# Side-chain chemistry at a minibinder interface with an MntA antitoxin

A binder for this site must satisfy two kinds of chemistry at once. Exposed aromatic and aliphatic side chains invite burial, but they lie beside clustered aspartates and basic residues that are costly to shield from water without a polar partner. The target is an MntA family adenylyltransferase antitoxin from a type VII toxin-antitoxin system of Spirulina, and the binder is a three-helix protein of 64 residues. All structures and outcomes here are computed predictions, with no measured affinity behind them.

Target sequence: MIHPIAPNSAILQELPYLKMLILFGSRAKGNPHVNSDWDFAVLYDHELYEQMIQKAQSWEFLKIYMVFSDYFQIPSEKIDIVELERCPPLLAYQIAEYGKLLYEEESGLFEKFRQQVVMSEQELLEERKILRDSLESFLQKRGV

Starting binder sequence: MSKVEELIELIIDLKFEGQYELNFELYEKVEKVFEEVKDDISEELRKLFKKMIERAVERSIELV

Predicted structure:
């Protein structure tokens, strides 16, 4: 249903710092249900993005969701956007293994990312344990 | 800075500082500020902010 974006598309005009766009999660794996989120991963040109954030502050963050919502015709509250440069290791691994490339500014960016986030089975188990322990502590503090 | 702008900055902090080491104190603060502004923003923004806050915990659940 979702297709790679063209170089002259409106989304690239609105978000000139976008270097790579990846669909991941259940929509990319092909097992969504009607209420599944649309999970996107992005790589930004750091300098351009920081300039835009400095100028527009926090509102630039929200603009990204609205641009995606308008372009893909998905309600903004169904969209989640993850920045690859600030992405935790386990999530980065999931994006690399199961993500579908929608845009890369130059050939090879996605493959470079995939090579950078390779993890062994033991490393994956260790990362899941860290996350599980953190989640259990959080839920205990919430009284859940 | 407005309360809405404060909320956005807190959500950014929550999303990027606590994604895999969930920060209970930050989460509680984000919820408090959201409750303070939710009746003063559009329904679209309310739904989006609520989703962003919920997603911080939901993502951890999905990954384990």

Every substitution is made in the binder, and each variant is built on and compared with the current lead, initially the starting design.

## 1. Positions 8 and 20

With aspartate in place of Ile8 and isoleucine in place of Tyr20, both in helix 1, predicted affinity falls sharply. Ile8 rests against the target's Ser58, Trp59, Phe61 and Leu62, whereas aspartate keeps no stable contact, plausibly because a carboxylate resists burial there. Residue 20 moves from the target's Pro88 to Arg86 as the binder shifts. The starting design remains the lead.

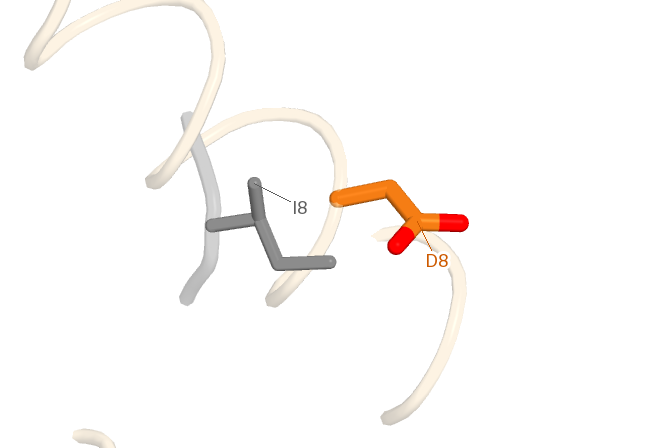
Aspartate in place of Ile8, with the old binder overlaid on the new pose, the old side chain gray and the new one orange; no target residue, otherwise blue, is near enough to draw. These views use one predicted model apiece and draw its polar contacts as dashes; the discussion ignores those that don't recur across predictions.

## 2. Positions 16 and 19

Tyrosine in place of Phe16 and methionine in place of Gln19, both in helix 1, give a variant that ranks better. Tyrosine retains the ring's contacts with the target's Glu83 and Arg86 and adds a hydrogen bond to the Glu83 backbone. Glutamine meets only the target's Pro88, while methionine also reaches Val82 and Leu91, a nonpolar setting suited to its flexible thioether. Either substitution could account for the gain, and both are carried forward in the new lead.

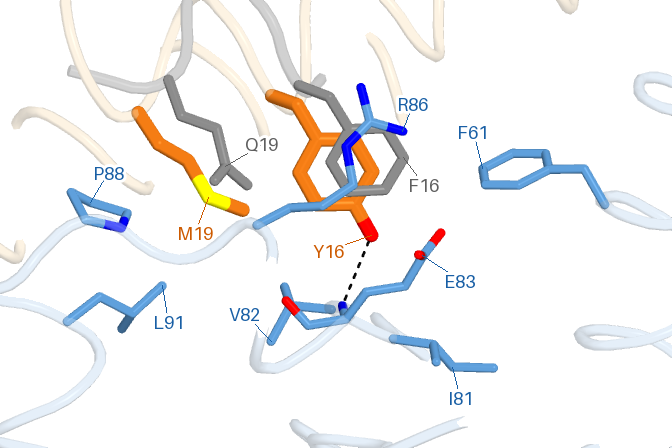
Tyrosine in place of Phe16 and methionine in place of Gln19, with target Val82, Glu83, Arg86, Pro88 and Leu91.

## 3. Positions 5 and 55

When helix 1 takes leucine in place of Glu5 and helix 3 tyrosine in place of Arg55, the modelled interface deteriorates. Leucine lies against the target's Gln57, Ser58 and Trp59 but cannot reproduce glutamate's hydrogen bond to Trp59. Arg55 forms salt bridges with the target's Asp37, Asp39 and Asp80; tyrosine hydrogen-bonds to Asp37 but offers no countercharge. Either loss may matter, and neither substitution is kept.

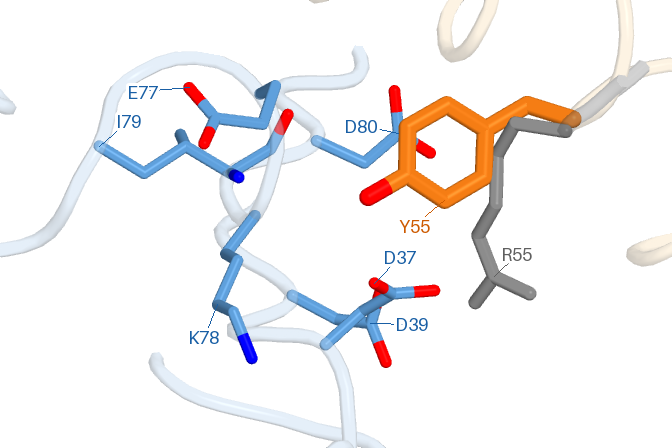
Tyrosine in place of Arg55, with target Asp37, Asp39, Ile79 and Asp80.

## 4. Positions 59 and 61

Phenylalanine in place of Arg59 and proline in place of Ile61, late in helix 3, leave the ranking essentially unchanged. Arginine's salt bridges to the target's Asp39 and Asp80, and its contacts with Phe24 and Leu91, give way to a ring against Leu131 and Leu135. Proline loses isoleucine's contact with that same Leu135. New nonpolar burial may offset the losses, and the current lead stands.

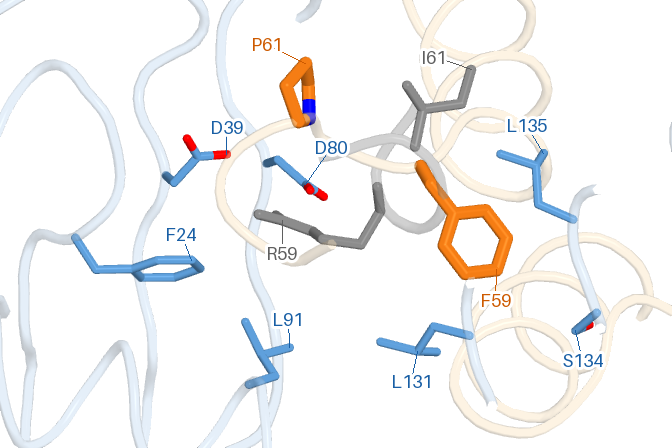
Phenylalanine in place of Arg59 and proline in place of Ile61, with target Asp39, Asp80, Leu131 and Leu135.

## 5. Positions 24 and 52

With tyrosine in place of the binder's Phe24 in helix 2 and tryptophan in place of Met52 in helix 3, predicted affinity rises. Both rings at position 24 contact the target's Phe138, Lys141 and Arg142. Tryptophan keeps methionine's partners, the target's Phe61 and Tyr65, and adds Leu62, suggesting that the broad indole covers this hydrophobic patch more fully. The binder's Tyr20 also gains a hydrogen bond to the target's Cys87 backbone. The contributions are not separated, and both substitutions join the current lead.

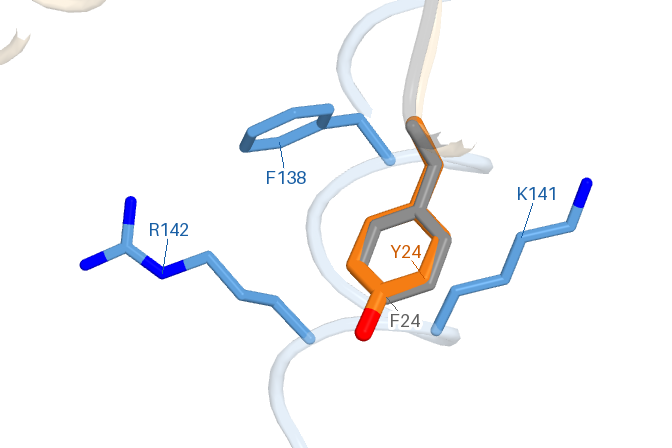
Tyrosine in place of the binder's Phe24, with target Phe138, Lys141 and Arg142.

## 6. Positions 12 and 22

Glutamate in place of Ile12 in helix 1, together with proline in place of Leu22 in the following loop, ranks far worse. Residue 12 still meets the target's Phe61 but now brings a negative charge near Glu83. Proline stays against the target's Phe138 and Ser134, yet loses leucine's backbone hydrogen bond to Ser134, consistent with its lack of an amide hydrogen. Both substitutions are dropped.

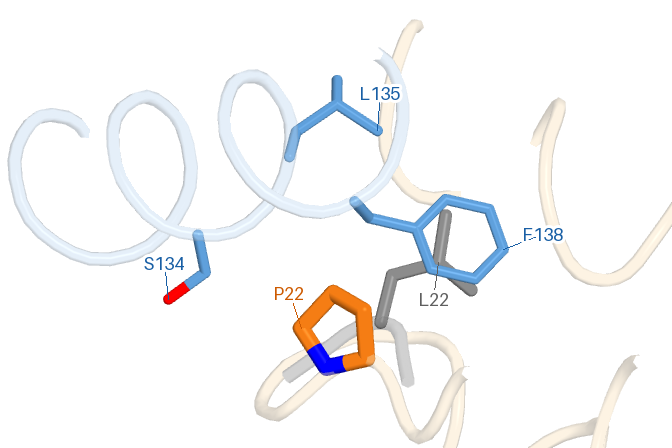
Proline in place of Leu22, with target Ser134, Leu135 and Phe138.

## 7. Positions 52 and 55

The modelled interface deteriorates markedly with methionine in place of Trp52 and tyrosine in place of Arg55, both in helix 3. Methionine retains the target's Phe61 and Tyr65 but not Leu62, and tyrosine again exchanges the aspartate salt bridges for a hydrogen bond to the target's Asp37. Weakening adjacent nonpolar and charged contacts together may explain the size of the drop. The lead is unchanged.

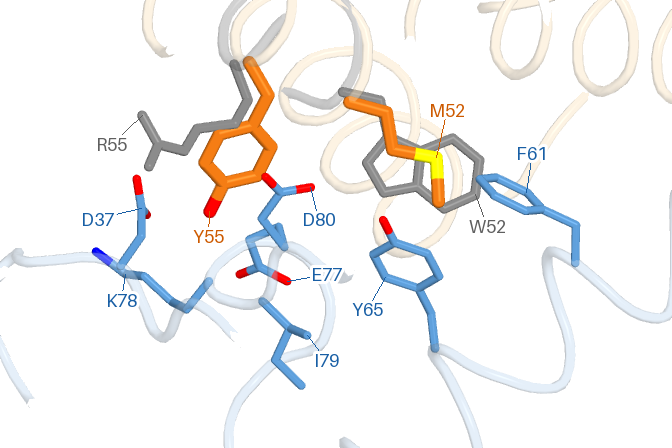
Methionine in place of Trp52 and tyrosine in place of Arg55, with target Asp37, Phe61, Tyr65 and Asp80.

## 8. Positions 20 and 52

A variant with isoleucine in place of Tyr20 and methionine in place of Trp52 ranks lower. At the end of helix 1, isoleucine keeps contact with the target's Pro88 but has no hydroxyl to bond to the Cys87 backbone. Residue 52 again loses the target's Leu62. Either change could be responsible, and neither is retained.

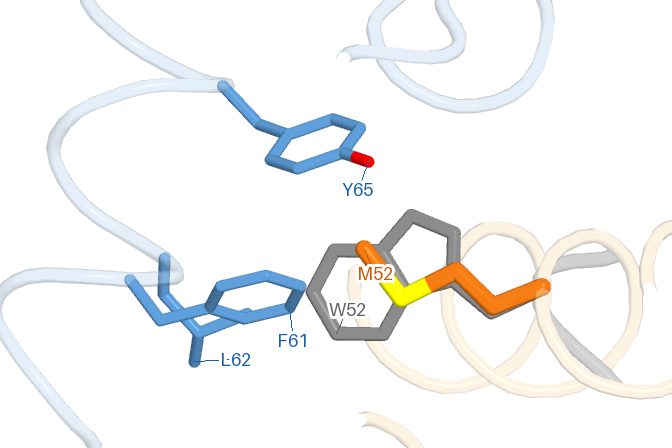
Methionine in place of Trp52, with target Phe61, Leu62 and Tyr65.

## 9. Positions 5 and 12

Predicted affinity falls steeply with threonine in place of Glu5 and alanine in place of Ile12, both in helix 1. Threonine only grazes the target's Ser58, giving up glutamate's contact and hydrogen bond with Trp59. Alanine loses the target's Phe61 and merely brushes Arg86. These shorter side chains probably leave the aromatic patch poorly covered, and the current lead stays.

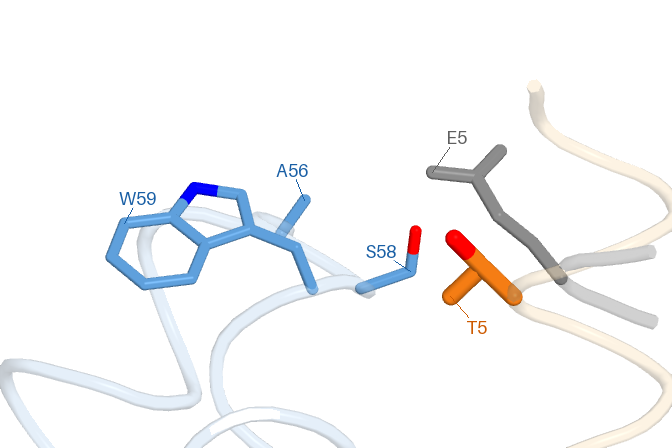
Threonine in place of Glu5, with target Ser58 and Trp59.

## 10. Positions 18 and 22

With glutamate in place of Gly18 in helix 1 and glutamine in place of Leu22 in the loop, the design ranks worse. Residue 18 remains marginal, near the target's Phe138 instead of Leu131. Glutamine preserves leucine's contacts and adds hydrogen bonds to the target's Ser134 and the Leu135 backbone. The contacts do not explain the decline, though burying polar groups can cost more than their bonds repay. The variant is set aside.

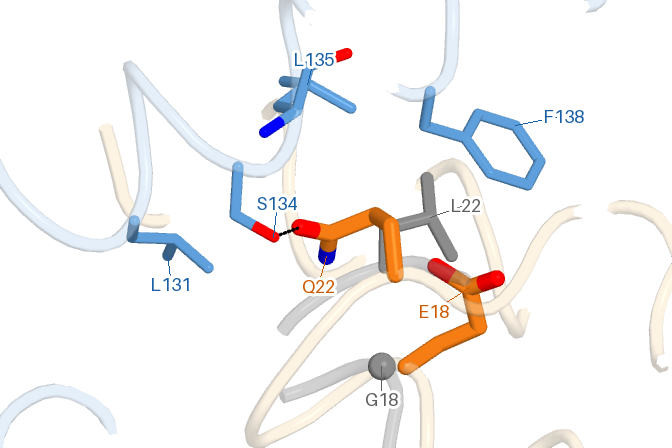
Glutamate in place of Gly18 and glutamine in place of Leu22, with target Leu131, Ser134, Leu135 and Phe138.

## 11. Positions 4 and 8

Isoleucine in place of Val4 and asparagine in place of Ile8, early in helix 1, produce a variant that ranks far lower. Residue 4 leaves the target's Trp59 and scarcely reaches Gln57, while residue 8 keeps Ser58 but loses Phe61. The binder shifts, as it did with aspartate at position 8, suggesting that a hydrophobic side chain here helps seat the helix. Neither substitution is adopted.

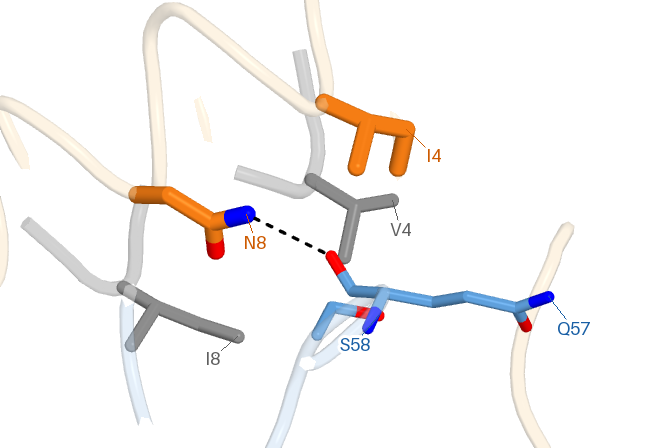
Isoleucine in place of Val4 and asparagine in place of Ile8, with the old binder overlaid on the new pose beside target Gln57 and Ser58.

## 12. Positions 15 and 48

Given phenylalanine in place of Lys15 in helix 1 and tryptophan in place of Leu48 in helix 3, the design ranks much worse. In the lead, Lys15 pairs with the target's Asp80, hydrogen-bonds to the Ile81 backbone and touches Val82, while Leu48 meets Ser76. The variant cannot be placed reliably on the target, so crowding by the larger rings is only a conjecture. The lead is retained.

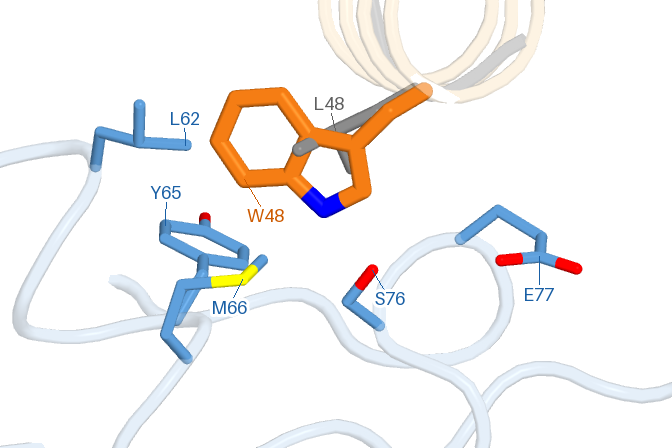
Tryptophan in place of Leu48, with the variant overlaid on the earlier design's pose beside target Tyr65, Met66, Ser76 and Glu77.

## 13. Positions 9 and 24

The modelled interface deteriorates greatly with proline in place of Glu9 in helix 1 and methionine in place of Tyr24 in helix 2. Proline contacts the target's Ser58, which glutamate only skims, and methionine keeps tyrosine's partners, the target's Phe138, Lys141 and Arg142. These contacts explain little; proline may strain the helix, or methionine may fit less well than a ring. Both are discarded.

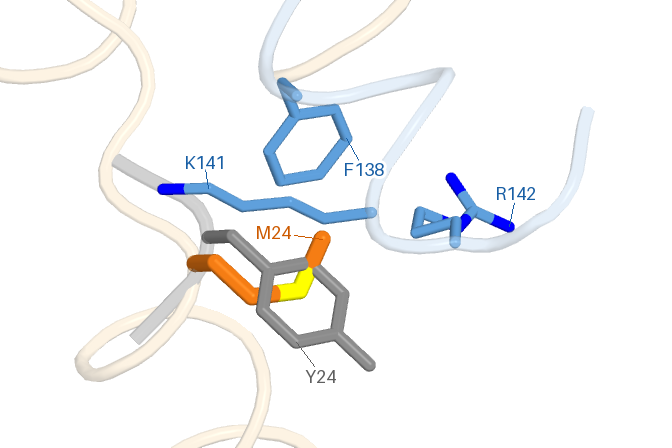
Methionine in place of Tyr24, with target Phe138, Lys141 and Arg142.

## 14. Positions 20 and 27

With lysine in place of Tyr20 in helix 1 and tryptophan in place of Tyr27 in helix 2, predicted affinity holds about level. Lysine still lies against the target's Pro88 but lacks the bond to the Cys87 backbone, which therefore appears dispensable. Tryptophan, like tyrosine, contacts the target's Phe138 and Arg142. The current lead stands.

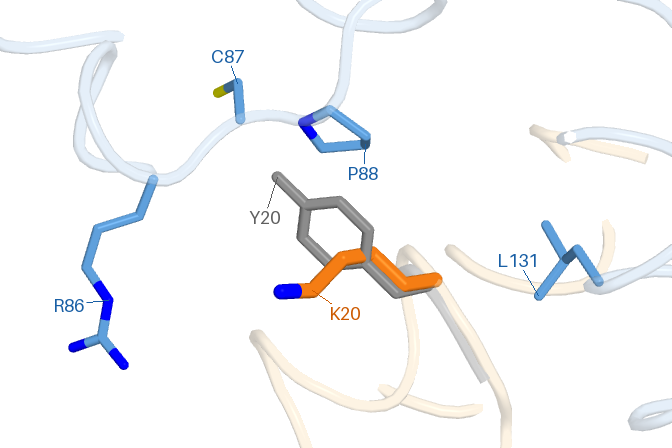
Lysine in place of Tyr20, with target Arg86, Cys87 and Pro88.

## 15. Positions 23 and 52

Aspartate in place of Asn23, in the loop before helix 2, and methionine in place of Trp52 give a design that ranks lower. Residue 23 makes only glancing contact with the target's Phe138 in either form, while residue 52 once more loses Leu62. Losing the indole is the likelier cause, since every return to methionine accompanies a decline, though the added charge cannot be excluded. Neither substitution is kept.

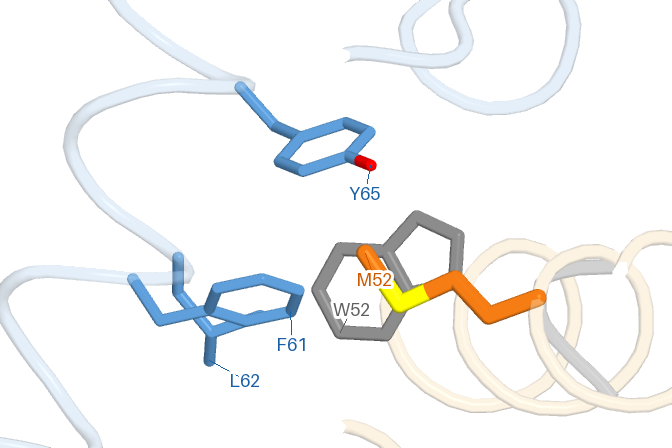
Methionine in place of Trp52, beside target Phe61, Leu62 and Tyr65.

## 16. Positions 12 and 21

For asparagine in place of Ile12 in helix 1 and lysine in place of Glu21 in the loop, predicted affinity falls sharply. Residue 21 contacts the target's Ser134 despite the charge reversal, but asparagine hardly reaches the target's Phe61, against which isoleucine sits. Together with the glutamate and alanine variants, this suggests that position 12 needs nonpolar bulk. The lead is unchanged.

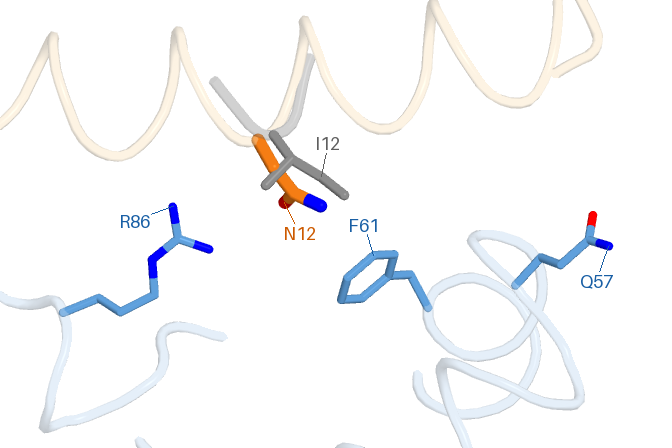
Asparagine in place of Ile12, with target Gln57, Phe61 and Arg86.

## 17. Positions 15 and 27

Aspartate in place of Lys15 in helix 1 and histidine in place of Tyr27 in helix 2 make little difference to the ranking. Aspartate loses lysine's contacts with the target's Asp80, Ile81 and Val82, and histidine keeps the target's Phe138 but not Arg142. The contacts do not account for this tolerance, which suggests that the Lys15 salt bridge is not essential. The current lead remains.

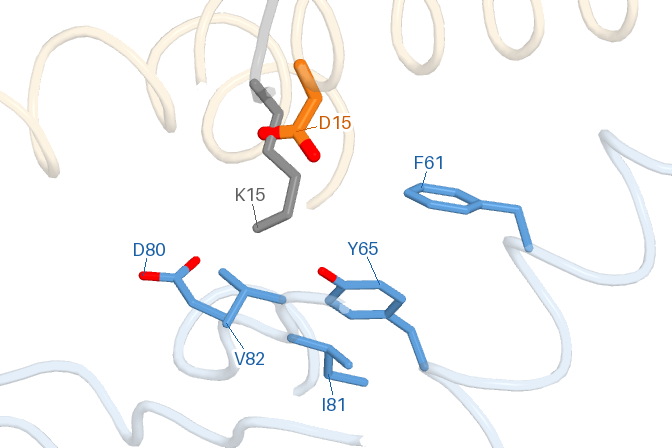
Aspartate in place of Lys15, with target Asp80, Ile81 and Val82.

## 18. Positions 15 and 19

With serine in place of Lys15 and leucine in place of Met19, both in helix 1, the variant ranks far worse. Serine makes no lasting target contact. Leucine keeps the target's Pro88 and meets Arg86, but loses Val82 and Leu91. Because the Asp15 variant tolerates the loss of lysine, the shorter, branched leucine is the stronger suspect, although it is not tested alone. Neither substitution is carried forward.

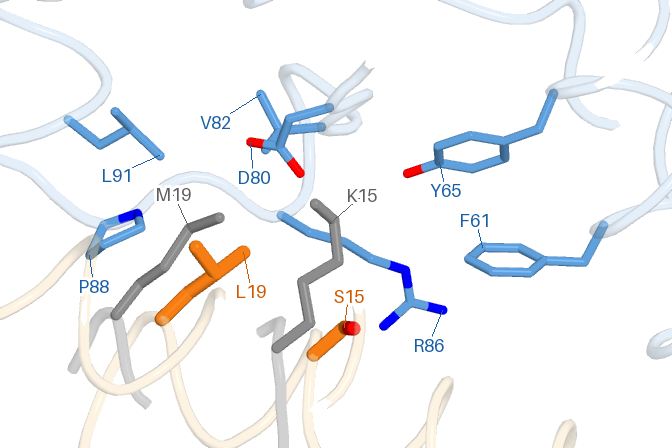
Serine in place of Lys15 and leucine in place of Met19, with target Asp80, Val82, Arg86, Pro88 and Leu91.

## The resulting design and the demands of the site

The best design overall is variant 5, which carries Tyr16, Met19, Tyr24 and Trp52. It ranks far better than the starting design, and its interface is modelled with confidence.

Final binder sequence: MSKVEELIELIIDLKYEGMYELNYELYEKVEKVFEEVKDDISEELRKLFKKWIERAVERSIELV

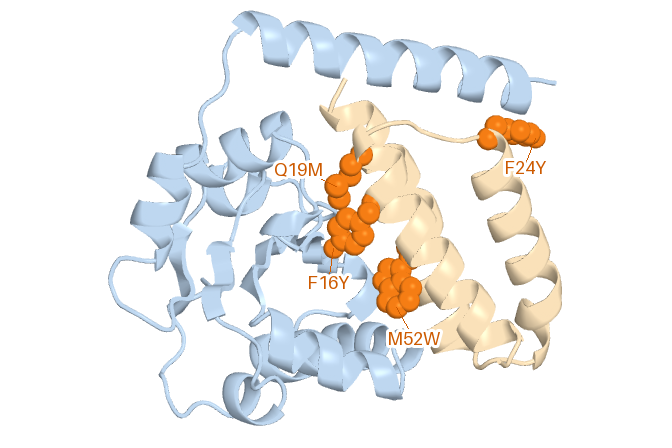
The final complex, with the target pale blue, the binder pale orange and side chains that differ from the start shown as orange spheres.

Because substitutions come in pairs, individual preferences remain inferences. The predictions chiefly favor hydrophobic coverage around the target's Phe61, supplied by the binder's Ile8, Ile12 and Trp52, with Glu5 bonding to the target's nearby Trp59. They also favor the binder's Tyr16 beside the target's Glu83, a long, flexible methionine at position 19 against Val82, Pro88 and Leu91, and Leu22 and an aromatic residue 24 against Phe138.

At the target's aspartate cluster, the predictions favor keeping the binder's Arg55, whereas Lys15 and Arg59 are each replaceable in one variant without evident cost. Binder positions 20 and 27 also allow some variation. The choices to avoid are polar or small residues at positions 8 and 12 and, more tentatively, tyrosine at 55, proline at 9 or 22, and simultaneous large rings at 15 and 48.